Mutating a nanobody against a bacterial thioesterase

The target is a bacterial thioesterase: MFNSKVTIKSLNKLRNNMVGHVGIEFLEVSEGFIKASMPVDERTTQPFGLLHGGASVVLAETLCSVGALLHIDQEDQVAVGQEINANHIKSVKNGLVYGEAKAIHMGKKTHVWETRIVDEENQLICISRMTVAIITKKK

The starting nanobody, numbered sequentially along its chain, is: QVQLQESGGGLVQAGGSLRLSCAASGSTFSIVSMGWYRQAPGKQRELVAVIVGGMINYADSVKGRFTISRDNAKNTVYLQMDSLRPEDTAVYYCNALTSDKPPIDYWGQGTQVTVSS

A model of the two together, with the target as the first chain:
């Protein structure tokens, strides 16, 4: 039950929060797939000037949470992050990174999404997996 | 082919409340987001609140005081405005964005909100 009417223009109106504070910009959305960019600059770097691993996790969390929300009945359900893990593969000093999240499993009570984050030369920076709990709203 | 009609504006004292309504008509099935913008005299139009696929975002200046909601059965979006301040004085515009390619923004004619001290 993917909301195929949602557009990148509409998603990018939702960035007056941490998503916008770290510079995340949504680039693509389709069934089971969502992509965004994030800058590597003073907002997202760690004390030695490299992309903070936690910033990569913010990107992954954002993609998986929004992706899951677009695939549920939002009248009756909410999507809540339950667990996220990440392996940080390669450092980045500047430019942009790109996250692509794909749904691996979309069950009634849980989703599992995998995010690959790459640099501008398409080299793997981070691989992440997130479990999203799907909860029925109370009246 | 979407028409938007705002209502509920007016004059209110600081600390008071107003509820704006925006009813959408026409090709409403294509609407992907609805929201409220405002433009004060001498300032640029700014986003106040938006709903996109059940997700909601507010401007910092209104968080905790304003609440956006939607009645899908009536194709109507509301802005509950509490704890109003003189700086909230503006023309409030309803916006709807459609899933057309390219996406099309539709705007209401605006409703004046004036908050006196």
């Amino acid at each position: 039950m993917f909301n195929s009417k949602v557009t990148i223009k509409s998603l990018n109106k939702l960035r007056n929060n941490m998503v916008g504070h770290v510079g995340i910009e949504f680039l693509e959305v389709s069934e089971g797939f969502i992509k965004a960019s994030m800058p590597v600059d003073e907002r997202t770097t760690q004390p030695f000037g490299l992309l903070h691993g936690g910033a990569s996790v913010v990107l992954a969390e954002t993609l998986c949470s929004v992706g899951a929300l677009l695939h549920i009945d939002q009248e009756d359900q909410v999507a809540v992050g339950q667990e996220i893990n990440a392996n940080h593969i390669k450092s980045v000093k500047n430019g942009l990174v790109y996250g692509e999240a794909k749904a691996i499993h979309m069950g009634k009570k849980t989703h599992v999404w995998e995010t690959r984050i790459v640099d501008e030369e398409n080299q793997l920076i981070c691989i992440s997996r997130m479990t999203v709990a799907i909860i029925t709203k109370k009246k | 082919q979407v028409q938007l009609q705002e209502s509920g504006g007016g004059l209110v004292q600081a600390g008071g409340s107003l509820r704006l309504s925006c009813a959408a008509s026409g090709s409403t099935f294509s609407i992907v987001s609805m929201g409220w913008y405002r433009q004060a005299p001498g300032k640029q139009r700014e986003l106040v609140a938006v709903i996109v696929g059940g997700m909601i975002n507010y401007a910092d200046s209104v968080k905790g005081r304003f609440t956006i909601s939607r009645d899908n059965a009536k194709n109507t979006v509301y802005l509950q405005m509490d704890s109003l301040r003189p700086e909230d004085t503006a023309v409030y515009y309803c916006n709807a964005l459609t899933s057309d390619k390219p996406p099309i923004d539709y705007w209401g004619q605006g409703t004046q909100v004036t908050v006196s001290s």

All structures and outcomes here are computed predictions rather than measurements, and real binding may differ.

When V50T is introduced into CDR2, the predicted complex is weaker, and the starting design remains the running best. V50 rests against target K13, whereas the mutant cannot be placed reliably. Threonine is about the size of valine, so the likely problem is a hydroxyl where the lysine's hydrocarbon stem prefers a methyl.

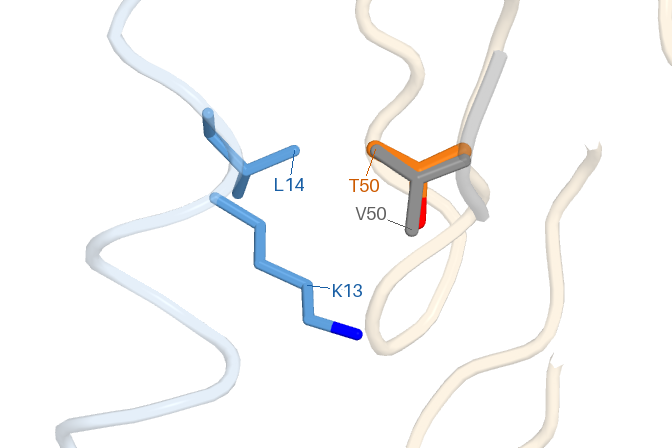
V50T beside target K13 and L14, with the old side chain gray, the new one orange and target residues blue. In every panel, a dashed line is a polar contact in that particular model; the discussion ignores those that don't recur across predictions.

The S30N/G54E/D105K mutant is predicted to be a far weaker binder than the running best. Binder S30 and G54 only graze the target, but D105 in CDR3 forms salt bridges with target K9 and K13. A lysine there would face like charges, which may explain why no dependable binding mode emerges, although the three mutations cannot be separated.

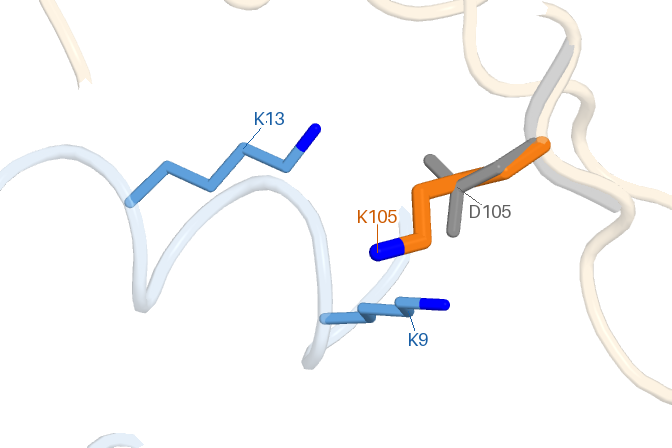
D105K laid onto the earlier pose, with target K9 and K13.

Due to F29Y/I56F/N57Y, the modelled interaction is severely undermined, and its geometry becomes uncertain. Of the three, N57 in CDR2 has the most to lose: it nestles against target L14 and N16 and hydrogen bonds to the backbone of target R15 and N16. A bulky tyrosine probably cannot reproduce that fit, though the other mutations may contribute.

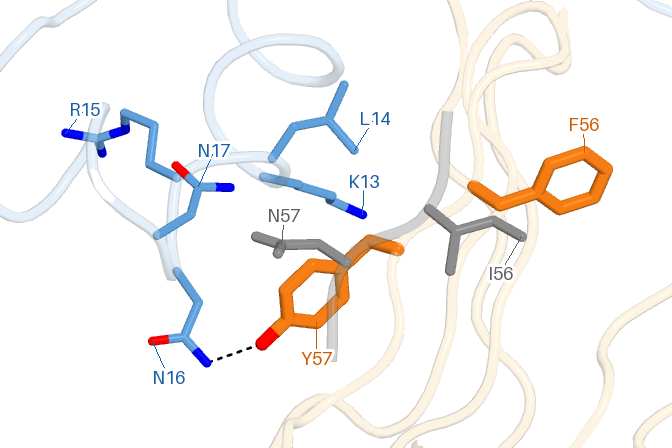
N57Y and I56F beside target K13 through N17.

With F29Q in CDR1, the predicted complex is about as tight as before, and the running best stands. Both residues hydrogen bond to target K5 through their backbone, which the mutation leaves intact.

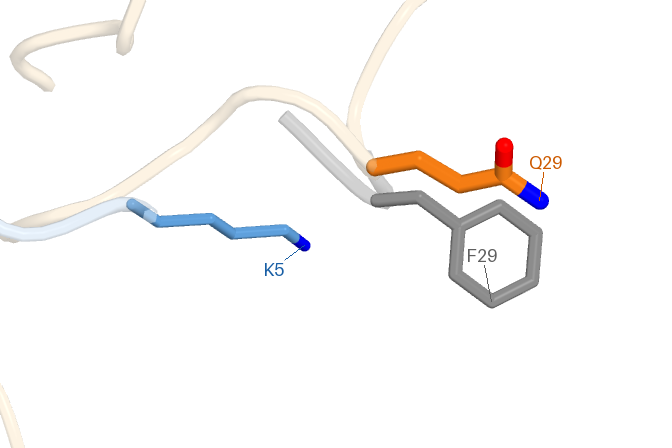
F29Q beside target K5.

The M55V/D105Q mutant is expected to bind far more weakly. M55 in CDR2 reaches a hydrophobic patch formed by target L14, V66, L69 and L70. Valine may be too short for it, and neutral glutamine cannot replace the salt bridges of binder D105. With no trustworthy placement of the mutant, either loss could be responsible.

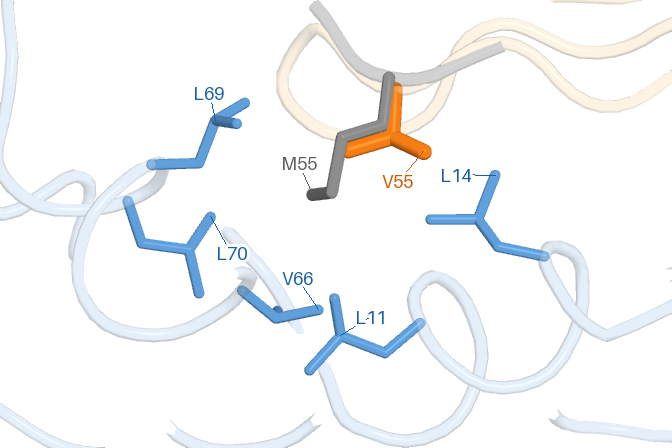
M55V laid onto the earlier pose, with target L11, L14, V66, L69 and L70.

F29E/V32W/V52L greatly undermines the predicted interaction. Binder V32 lies against target K5 and V6, and binder V52 against target S10 and L14. Enlarging both valines may crowd this surface, but the mutant's position is too uncertain to confirm it.

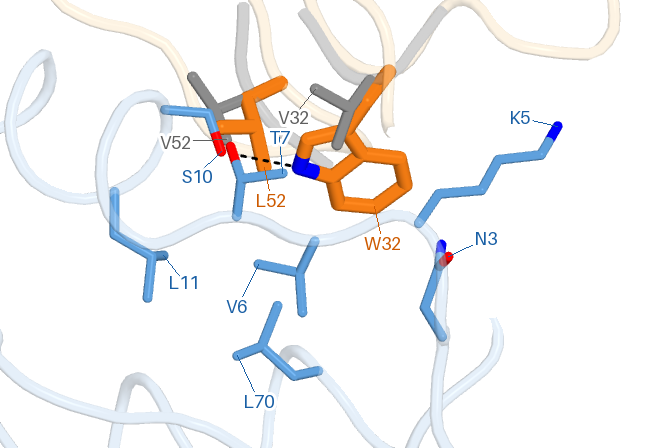
V32W and V52L near target K5, V6, S10, L11 and L70.

When F29K is introduced, predicted binding is essentially no different, so F29 stays. The backbone hydrogen bond to target K5 survives even with a like charge nearby, again suggesting that this side chain matters little.

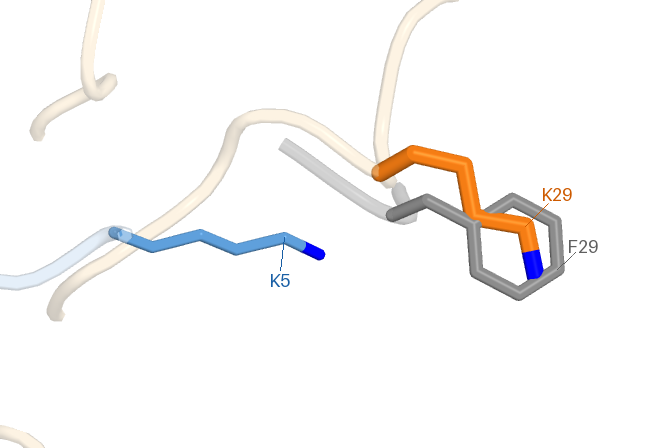
F29K beside target K5.

The G54Y mutant is the stronger predicted binder and becomes the running best. Where glycine in CDR2 hardly reaches target Q74, tyrosine lies against both Q74 and E75 of that target loop. The added surface apparently outweighs the loss of binder G53's backbone hydrogen bond to target Q74, and of the contacts from binder V32 and M55 to target V6 and V66, respectively.

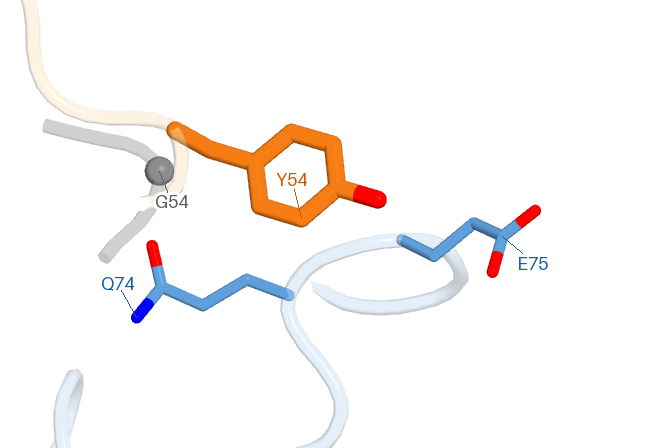
G54Y beside target Q74 and E75.

Due to V32F/I56T, the modelled interaction is reinforced, and both mutations join G54Y in the running best. V32 in CDR1 by now touches only target K5, while phenylalanine spans target N3, K5 and V6. Binder position 56 just brushes target L14 either way, so the ring is the likelier cause, though it is not tested alone. The gain comes despite binder D105 losing its salt bridge to target K13.

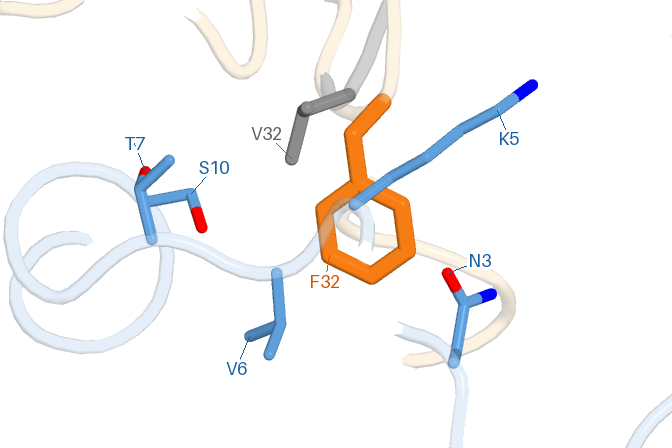
V32F beside target N3, K5, V6, T7 and S10.

With G53V/D100G, the predicted complex is far weaker, and the pair is dropped. Neither original residue holds a steady contact. In the mutant, V53 meets target Q74, G100 skims target T7, and F32 gains target S10. These contacts do not explain the decline.

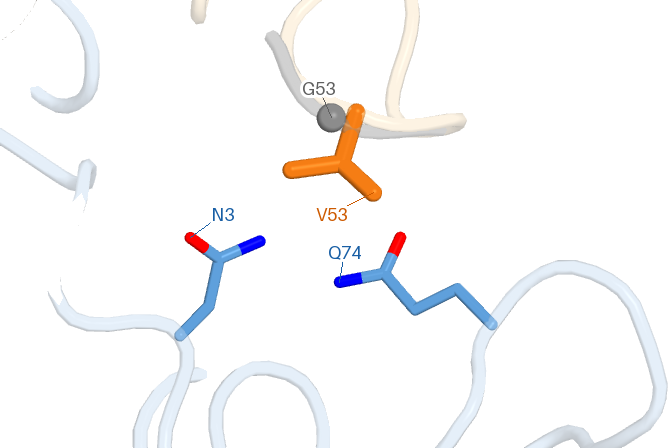
G53V beside target N3 and Q74.

Built from the running best, the N95K mutant is computed to be a much weaker binder. N95 in CDR3 hydrogen bonds to target K13, whereas the mutant has no reliable placement. Lysine removes the hydrogen bond acceptor and probably brings a longer, positive side chain against another positive charge.

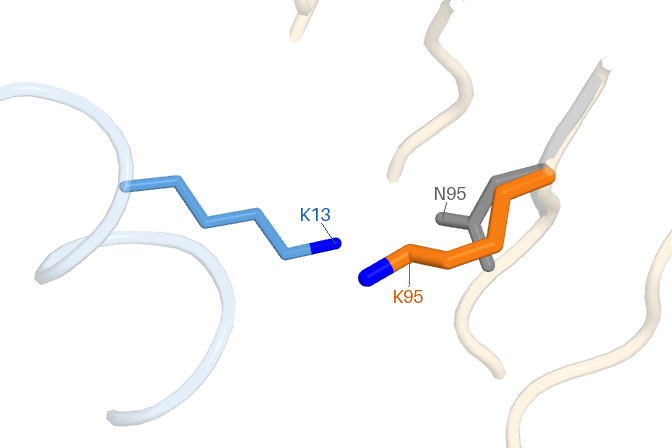
N95K laid onto the earlier pose, with target K13.

Y54G/T56I/N57D undermines the predicted interaction. Returning to glycine gives up the tyrosine's contact surface with target Q74 and E75, while position 56 remains marginal. Binder D57 keeps the asparagine's contacts and adds a hydrogen bond to target N17, but binder Y58 and D60 lose theirs to target N16. The losses seem to outweigh the gains, which include binder G53's restored bond to target Q74.

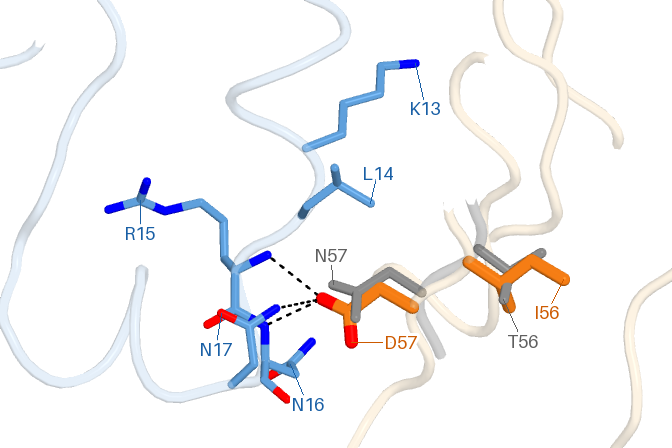
N57D and T56I beside target K13 through N17.

When G53V/L97E/P103E is introduced, the predicted complex is tighter, and this mutant becomes the running best. L97 in CDR3 rests against target K9 and S10; glutamate keeps the K9 contact and adds a salt bridge to target K13, a plausible source of the gain. Binder E103 only grazes target K9, where proline lay against target T7 and K9. Binder V53 meets target Q74, V52 gains target V6, and F32 trades target N3 for T7 and S10. No mutation is isolated, but G53V has now appeared in both a loss and a gain, so its earlier result may reflect D100G or that particular pairing.

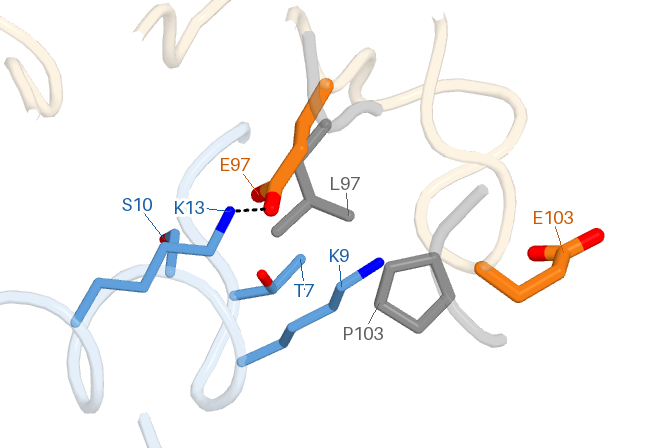
L97E and P103E beside target T7, K9, S10 and K13.

The F32T/T56I/P102I mutant is expected to bind more weakly than the running best. Threonine keeps contact with target K5 and hydrogen bonds to target S10, but no longer covers target V6 and T7. Binder P102's backbone hydrogen bond to target K9 also disappears. Either loss may matter, and new contacts from binder E97 and E103 apparently fail to compensate.

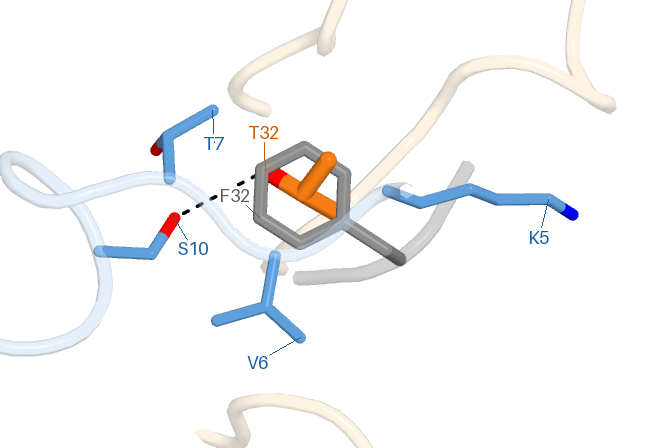
F32T beside target K5, V6, T7 and S10.

T98S/S99G/K101G in CDR3 leaves the modelled binding strength largely undisturbed and is not carried forward. Only S99 has a steady contact, with target K5, and glycine mostly gives it up. A new salt bridge from binder D100 to target K5 may help offset this and the contacts lost by binder F29 and F32.

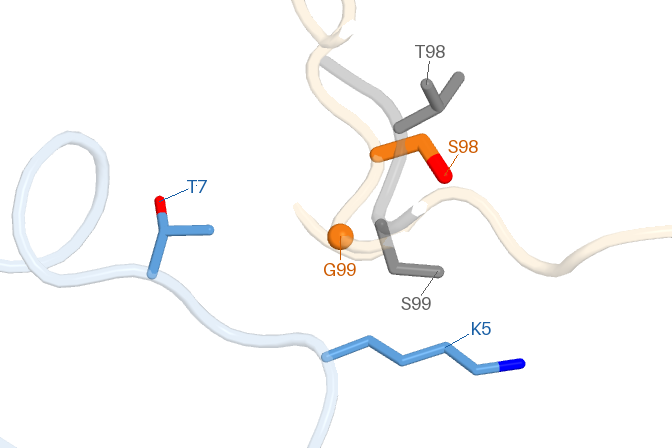
S99G and T98S beside target K5 and T7.

With D105E, the predicted complex is about equally tight, and D105 stays. Aspartate pairs with target K9, while the longer glutamate reaches target K13 too. That extra bridge may add little because binder E97 already pairs with the same lysine.

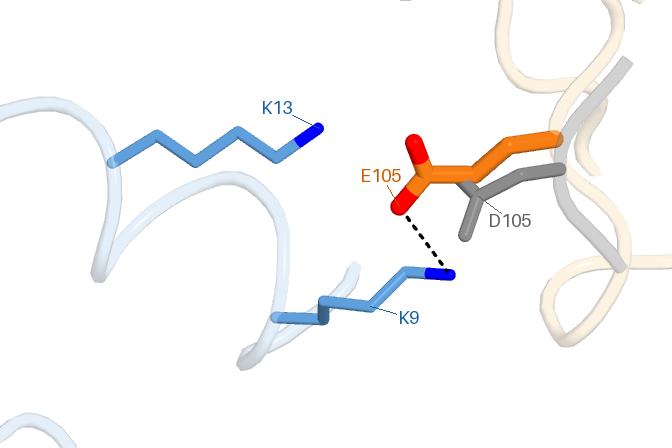
D105E beside target K9 and K13.

The F29D/N57L/E103D mutant is a far weaker predicted binder, with no well-defined binding mode. Binder position 29 has tolerated other residues and E103 is peripheral, so suspicion falls on N57L, without proof. Leucine resembles asparagine in size, but its side chain cannot hydrogen bond to the backbone of target R15 and N16.

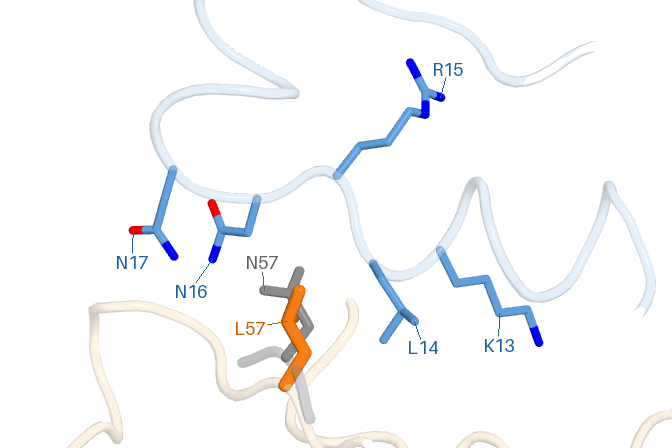
N57L beside target K13 through N17.

Due to D105N, the computed interaction is undermined. Asparagine preserves the shape but removes the charge, reducing the salt bridge with target K9 to a glancing contact. Binder Y37 also loses its hydrogen bond to target K13. Together with D105E, this suggests that charge matters more here than length.

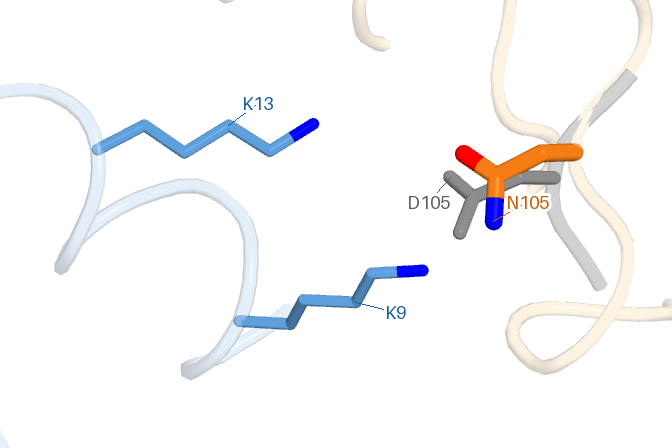
D105N beside target K9 and K13.

The overall best design carries V32F/G53V/G54Y/I56T/L97E/P103E and is predicted to bind far better than the start, with a confidently modelled interface: QVQLQESGGGLVQAGGSLRLSCAASGSTFSIFSMGWYRQAPGKQRELVAVIVVYMTNYADSVKGRFTISRDNAKNTVYLQMDSLRPEDTAVYYCNAETSDKPEIDYWGQGTQVTVSS

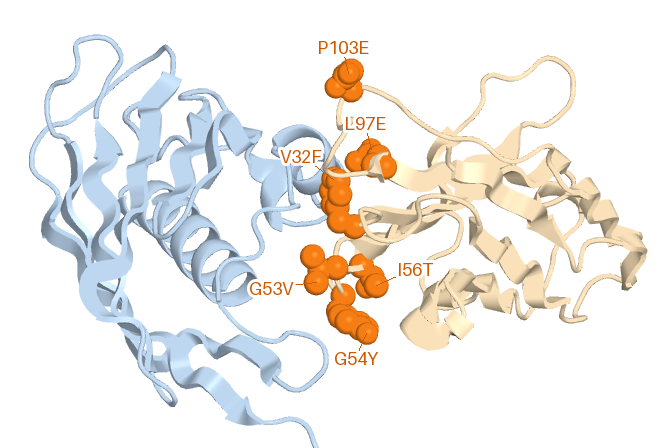
The final complex, with the target pale blue, the binder pale orange and side chains that differ from the start as orange spheres.

Against this target, the predictions favor acidic side chains and hydrogen bond acceptors facing target K9 and K13: aspartate or glutamate at binder position 105, asparagine at 95 and probably glutamate at 97, with a nonpolar valine at 50 alongside. They also favor aromatic surface, from tyrosine at 54 against target Q74 and E75 and probably from phenylalanine at 32 across target K5, V6, T7 and S10. Combined mutants suggest keeping a long hydrophobic residue at binder position 55, near target L14 and L69, and a small polar one at 57 for the backbone of target R15 and N16. Binder position 29 works through its backbone and is more forgiving.

The changes to avoid are positive charge near target K9 and K13, a neutral residue at binder position 105 and a polar one at 50. Less certainly, the predictions also disfavor bulky or nonpolar residues at 57 and enlarging 32 and 52 together.